# A minibinder against an Asgard AsnC/Lrp ligand binding domain protein

The starting design is a helical minibinder of 91 residues that rests its third and fourth helices, and the loop between them, against the strands and loops of its target. That target is a transcription regulator AsnC/Lrp ligand binding domain-containing protein from the Asgard group.

Target sequence: MHSQVTVQKESITKMTQAAYILLNVQSGMLEKVQEGLNDIAEVTEVYAVYGIYDLIVKIEFDTMDELKNQVLNNNIIVEGVKNSMTMICVN

Starting design: SIVIEETKELIKEAKEILKKEKVSEEEFKKFARKILSKLSGYEDEEQVFKLANTLRALLKMKDIENQFRKKMLKDAIAQLKEFLKYAEENN

Here is the predicted structure of the unmutated complex.
Amino acid sequence: MHSQVTVQKESITKMTQAAYILLNVQSGMLEKVQEGLNDIAEVTEVYAVYGIYDLIVKIEFDTMDELKNQVLNNNIIVEGVKNSMTMICVN
Amino acid sequence: SIVIEETKELIKEAKEILKKEKVSEEEFKKFARKILSKLSGYEDEEQVFKLANTLRALLKMKDIENQFRKKMLKDAIAQLKEFLKYAEENN
Repeated sequence: MHSQVTVQKESITKMTQAAYILLNVQSGMLEKVQEGLNDIAEVTEVYAVYGIYDLIVKIEFDTMDELKNQVLNNNIIVEGVKNSMTMICVN
Repeated sequence: SIVIEETKELIKEAKEILKKEKVSEEEFKKFARKILSKLSGYEDEEQVFKLANTLRALLKMKDIENQFRKKMLKDAIAQLKEFLKYAEENN
């Protein structure tokens, strides 16, 4: 659990659960997707990677319902995202 | 060539690891570091560079559930197979 440098999100202050979301984005959409991710309170880290995946996103949340809302309501999976994989962290 | 044989052995080892019901974080990271070591001389090849960048990013992740570690191994195998195909076709 490290610093929240990319996006300053202060809504979660107690016991924090985390997940990593790996994204592939459509050609030319990387900046737009990154900008959208920076607007999400639960997103604590966003890294662009020149790899099998284009972005690695760390999200911190209090409940699994919060994670599901972010993923299922397409707050993370927005226009420009080709596919994603969510990897939940354990305690 | 040596890289073709090393890549085949890495794929074989990864498949053996996947047969286990549980893949520990330490075992996953040890194998990821082995891939990086074995392919370090070939990062000027695009496919190896992308795999290496992905693995270095995955090594920074912590506390991922077992099912996701197995998924990450499967993704690594797929990339190793793509590199193997490229290497065999260009020899």

On helix 3, E46, F49, K50 and N53 gather around target Y50, while T54 hydrogen bonds to the backbone of target I52. The connecting loop lays M61 and I64 against target Y20 and M87. On helix 4, F68, K71 and M72 cover the target strand around M85 and M87, and D75 and Q79 reach target Y53 and I52, respectively.

All structures and outcomes here are computed predictions, with no experimental confirmation. Each variant is built from and compared with the working design, the best so far. Residues belong to the binder unless marked as the target's.

## Q79D

Benchmarked against the working design, Q79D ranks about equally for predicted binding and is not kept. The shorter aspartate only grazes target I52. The binder shifts, giving up contacts with target Y50 while its loop gains others with target Y20, Y47 and K58, and these changes may offset each other.

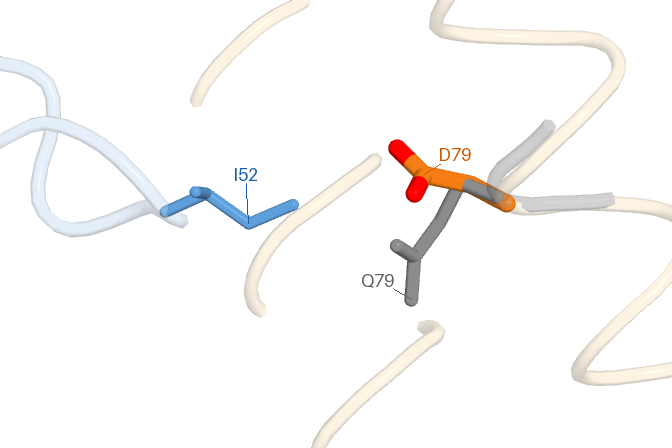
Q79D beside target I52, with the old binder laid onto the new pose, the old side chain gray, the new one orange and the target blue. Only one of the repeated predictions is pictured each time, with dashes for its possible hydrogen bonds; only those that persist from model to model count as bonds in the text.

## I17M + D63N

I17M + D63N registers as probably neutral for predicted affinity and is set aside. Position 17, on helix 1, has no lasting target contact. N63 retains the aspartate's packing and backbone hydrogen bond with target V90, neither of which requires a charge.

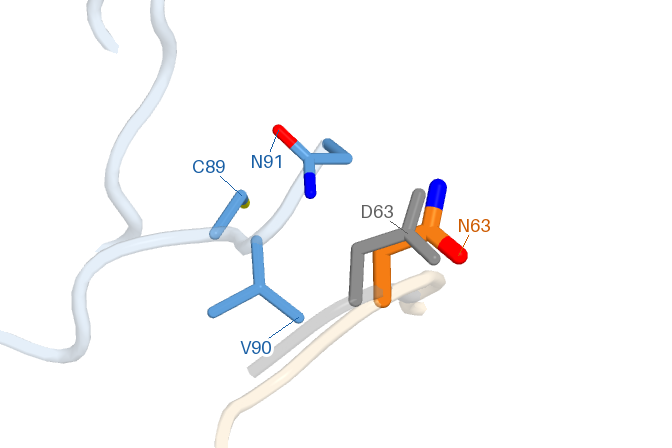
D63N with target C89, V90 and N91.

## N53V + L58F

In the modelled complex, N53V + L58F is predicted to bind less favorably than the working design and is dropped. No reliable pose emerges. Valine cannot reproduce the asparagine side chain's hydrogen bonding near the backbone of target Y50, and phenylalanine adds bulk at a helix 3 position without steady target contact. Either could be responsible.

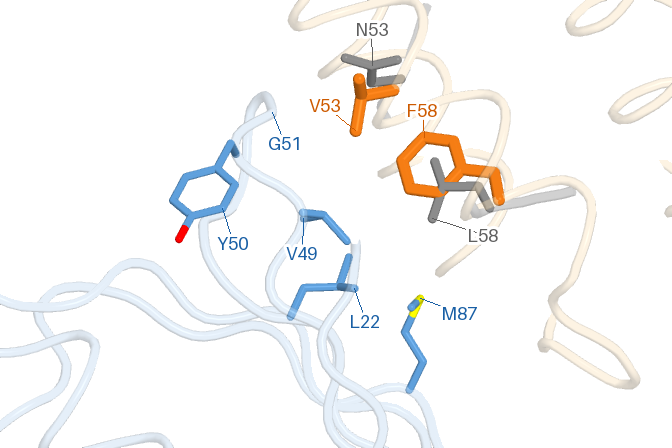
N53V + L58F with target L22, V49, Y50, G51 and M87.

## D75Q

D75Q is predicted to improve binding and enters the working design. Glutamine loses the hydrogen bond to target Y53, so the benefit presumably arises elsewhere. The binder shifts: E46, F49 and K50 release target Y50, A57 settles against target V49, and K60 gains packing and a backbone hydrogen bond with target Y47.

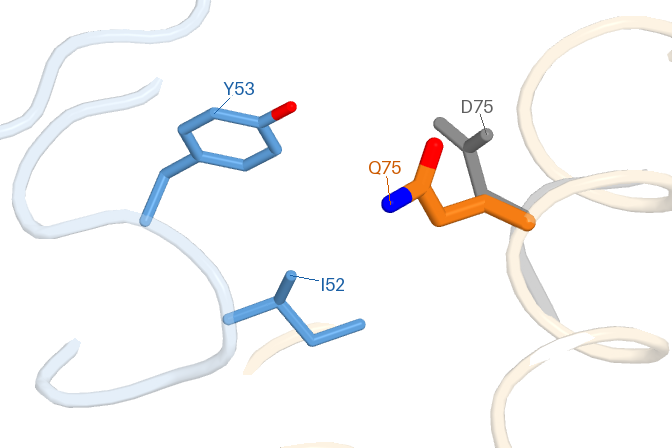
D75Q with target I52 and Y53, the old binder laid onto the new pose.

## Q75D + Q79E

Q75D + Q79E makes predicted binding weaker and is not kept. D75 recovers its hydrogen bond to target Y53, and E79 still lies against target I52. However, helix 3 returns toward target Y50 and the new A57 and K60 contacts disappear, which may explain the loss.

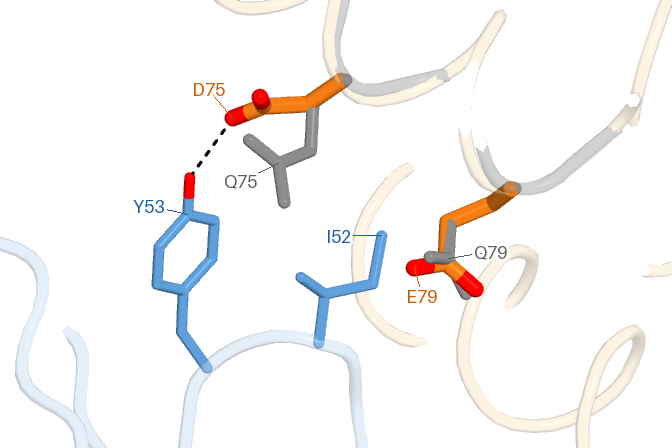
Q75D + Q79E with target I52 and Y53, the old binder laid onto the new pose.

## Q47E + Q67E

Against the working design, Q47E + Q67E ranks lower for predicted binding and is discarded. Position 47 makes no steady contact, but Q67 on helix 4 rests on target C89 and hydrogen bonds to the backbone of target V90. Glutamate, lacking the amide donor, loses that bond, and T54 and A57 also lose contacts. Q67E is the likelier cause, though it is not tested alone.

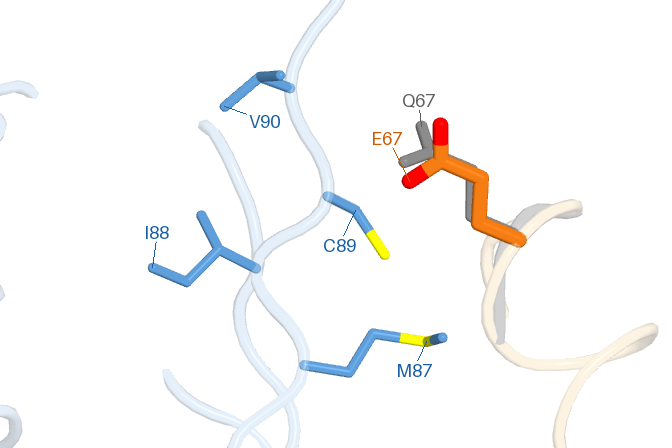
Q67E with target M87, I88, C89 and V90.

## T54I + Q79W

T54I + Q79W signals a large loss of predicted affinity and is dropped. The binder cannot be placed with confidence. Isoleucine removes the hydroxyl available to the backbone of target I52, while tryptophan brings a large ring to the same target residue. This variant cannot separate the two effects.

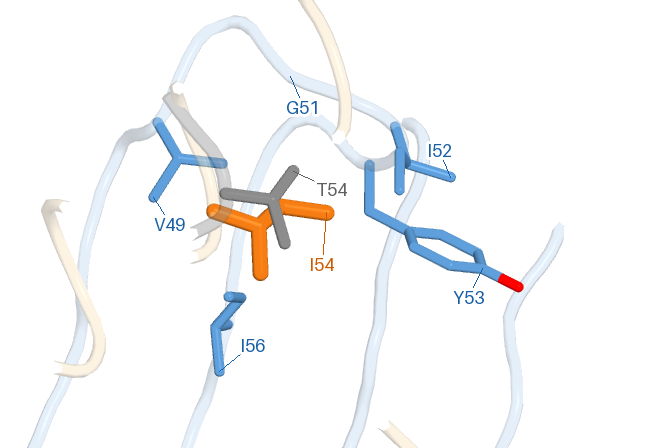
T54I laid onto the earlier pose, with target V49, G51, I52, Y53 and I56.

## K60I

In simulations of the complex, K60I is predicted to bind less favorably, so lysine stays. At the end of helix 3, K60 lies along target Y47 and makes a backbone hydrogen bond with it. Isoleucine scarcely reaches that residue, neighboring M61 and K62 lose contacts, and the binder slips back toward target Y50. A long, flexible chain seems to suit the tyrosine better than a branched one.

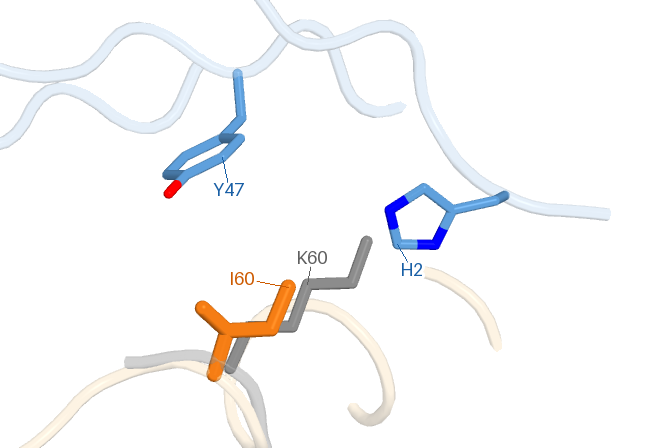
K60I with target H2 and Y47, the old binder laid onto the new pose.

## K19E + S37Q

K19E + S37Q has essentially no effect on predicted binding and is not carried forward. These positions, on helices 1 and 2, have no steady target contact before or after. E65 loses its contact with target A18 at no evident cost.

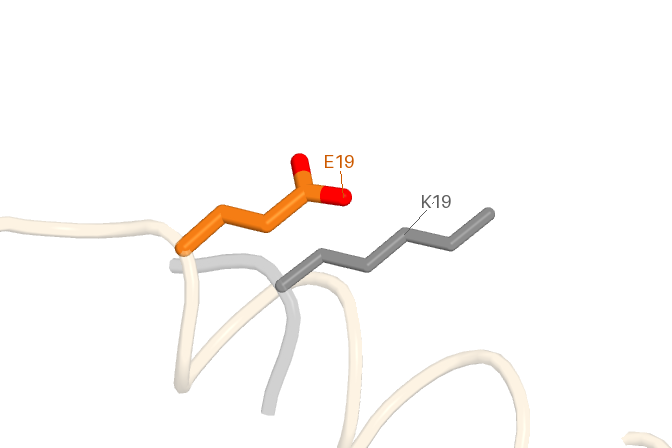
K19E, with no target residue close enough to draw.

## A57Y + K60F

A57Y + K60F makes modelled binding far weaker and is rejected. In the working design, the small A57 fits against target V49, and K60 against target Y47. Two aromatic rings may crowd this close approach, although there is no dependable pose to confirm it.

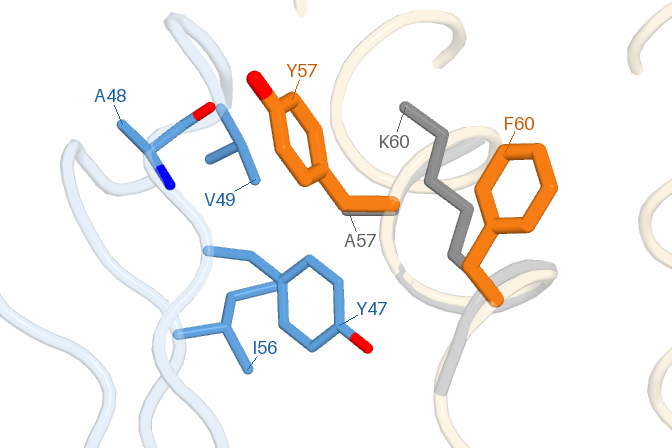
A57Y + K60F laid onto the earlier pose, with target Y47, A48, V49 and I56.

## K50T + N53F

Compared with the working design, K50T + N53F ranks far lower for predicted binding and is dropped. Its placement is uncertain. Threonine shortens the side chain that meets target G51, and phenylalanine removes the amide suited to the backbone of target Y50. Both hydrophobic replacements of N53 thus accompany losses, though each comes with a second edit.

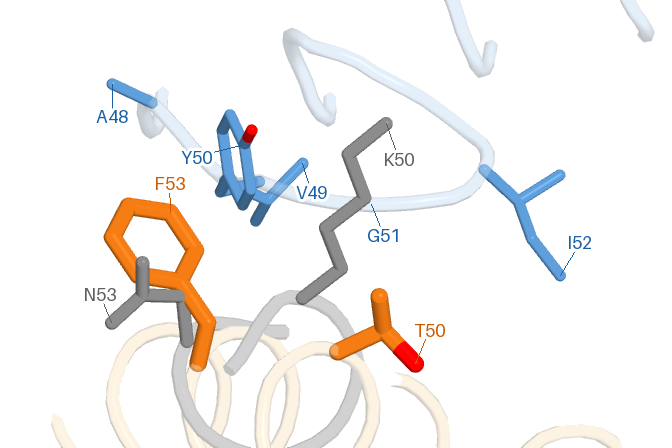
K50T + N53F with target A48, V49, Y50, G51 and I52.

## K20E + T54I

K20E + T54I signals a gain in predicted affinity, and both edits join the working design. Position 20 sits in a loop without steady target contact. I54 exchanges threonine's contacts with target I52 for packing against target V49 and G51, while Q75 closes onto target I52. Hydrophobic packing plausibly supplies the gain, which also casts suspicion on the tryptophan in T54I + Q79W.

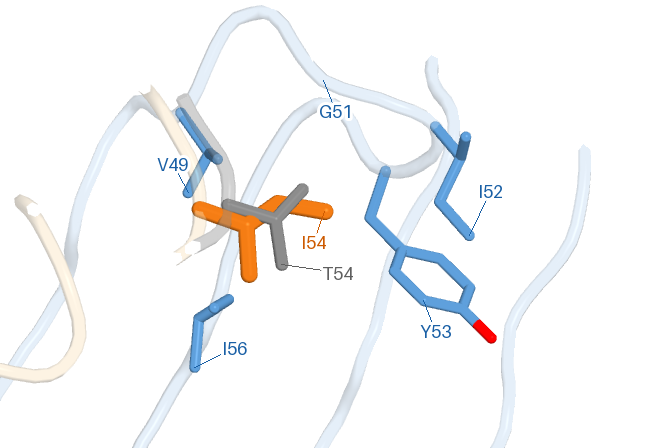
T54I with target V49, G51, I52, Y53 and I56.

## A57F + Q67S

In the simulated complex, A57F + Q67S is expected to bind far less favorably and is discarded. No trustworthy pose is found. Phenylalanine may not fit where alanine meets target Y47 and V49, and serine is probably too short to replace glutamine at target C89 and V90.

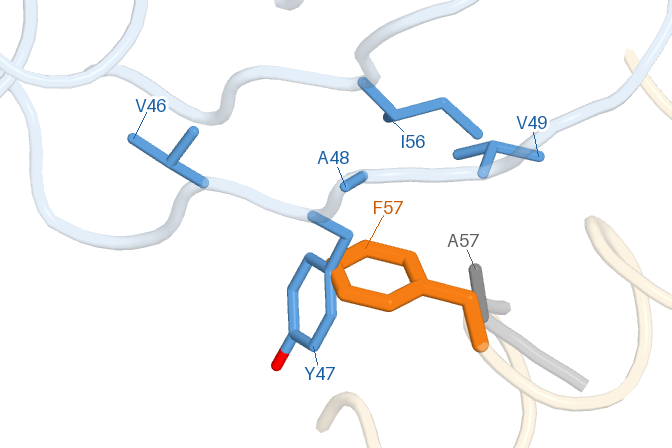
A57F laid onto the earlier pose, with target V46, Y47, A48, V49 and I56.

## D63N + Q75D

D63N + Q75D is predicted to improve binding, and both edits are carried forward. N63 preserves the backbone hydrogen bond to target K58, and D75 restores the bond to target Y53. E65 and M72 gain packing against target A18 and L22, respectively. Unlike in Q75D + Q79E, aspartate returns without K60 leaving target Y47, perhaps because I54 now steadies the pose. Neither edit is isolated in this background.

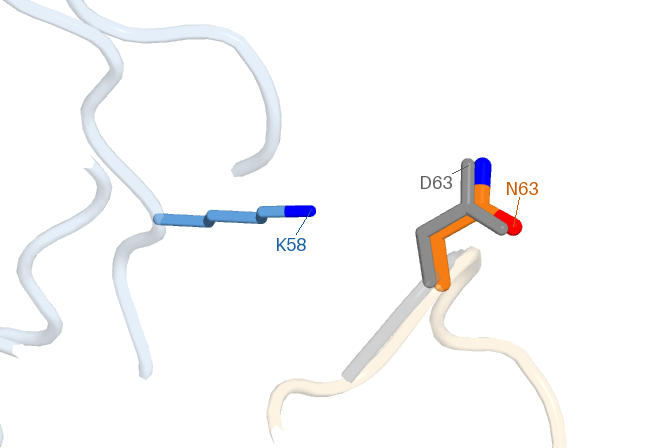
D63N with target K58.

## I54T + A57L

I54T + A57L makes predicted binding much weaker and is not kept. Threonine regains the backbone of target I52 but surrenders isoleucine's packing against target V49, G51, Y53 and I56. L57 touches target Y47 and V49, yet K60 loses target Y47 and M61 loses target I56, suggesting that the larger residue props the helix away.

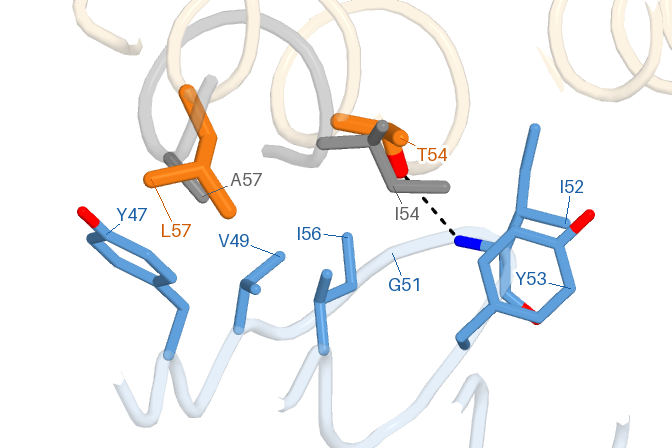
I54T + A57L with target Y47, V49, G51, I52, Y53 and I56.

## K74S + E82K

Benchmarked against the working design, K74S + E82K ranks far lower for predicted binding and is rejected. Neither helix 4 position contacts the target steadily before or after, so direct contacts do not explain the result. K62, F68 and Q79 each lose an interaction, possibly through a change in the helix's stability or charge pattern.

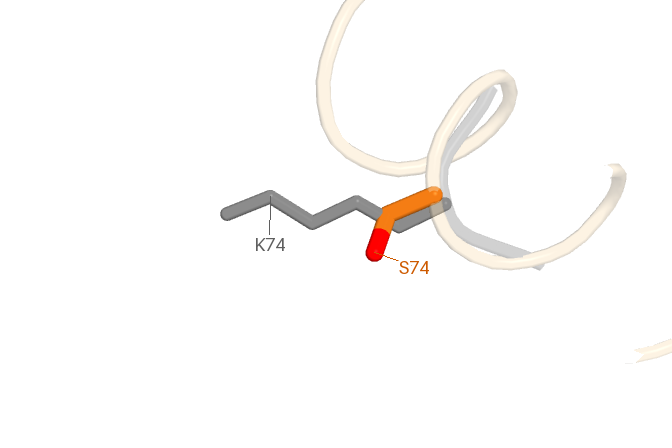
K74S, with no target residue close enough to draw.

## Q79S

Q79S points to a loss of predicted affinity, so glutamine stays. Serine no longer reaches target I52, and M72 also parts from target L22. Side chain length appears useful in this pose, although the short aspartate is tolerated in the starting design, where the binder shifts.

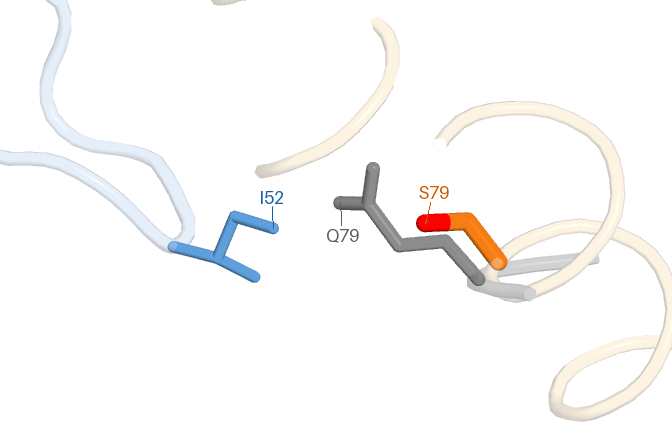
Q79S with target I52.

## The design carrying K20E + T54I + D63N

The best design overall comes from the D63N + Q75D variant and ranks far above the start for predicted binding. Because position 75 returns to aspartate, its net edits are K20E + T54I + D63N.

Final design: SIVIEETKELIKEAKEILKEEKVSEEEFKKFARKILSKLSGYEDEEQVFKLANILRALLKMKNIENQFRKKMLKDAIAQLKEFLKYAEENN

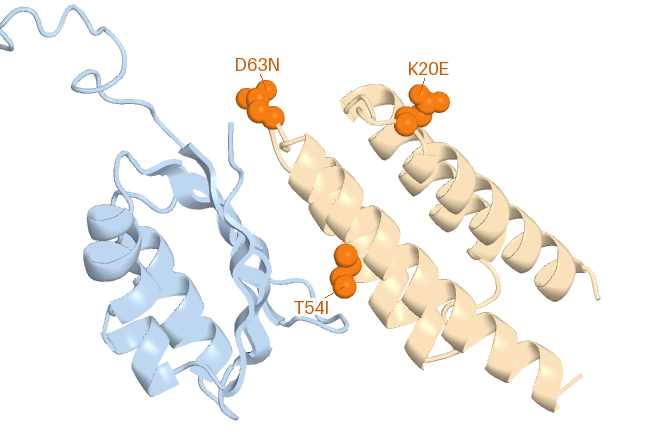
The final complex, with the target pale blue, the binder pale orange and side chains that differ from the start as orange spheres.

The predictions favor a helix 3 that lies closely along the target from Y47 to I56. This calls for hydrophobic isoleucine at 54, small alanine at 57, a long lysine at 60 against target Y47, and asparagine at 53 to bond with the backbone of target Y50. In the loop, M61 covers target Y20, Y47 and I56, while K62, N63 and E65 make backbone hydrogen bonds among target E45, K58 and Y20.

On helix 4, the favored arrangement has an amide at 67 for the backbone of target V90 and glutamine at 79 to reach target I52. Aspartate at 75 bonds to target Y53, though its value seems to depend on the pose. F68 and M72, never edited, provide hydrophobic cover around target L22.

The predictions disfavor bulk at 57, hydrophobic residues at 53, isoleucine or phenylalanine at 60, glutamate or serine at 67, and serine or tryptophan at 79. Of these, only K60I and Q79S are tested alone. They also favor retaining K74 and E82 as a pair, even though neither holds the target directly.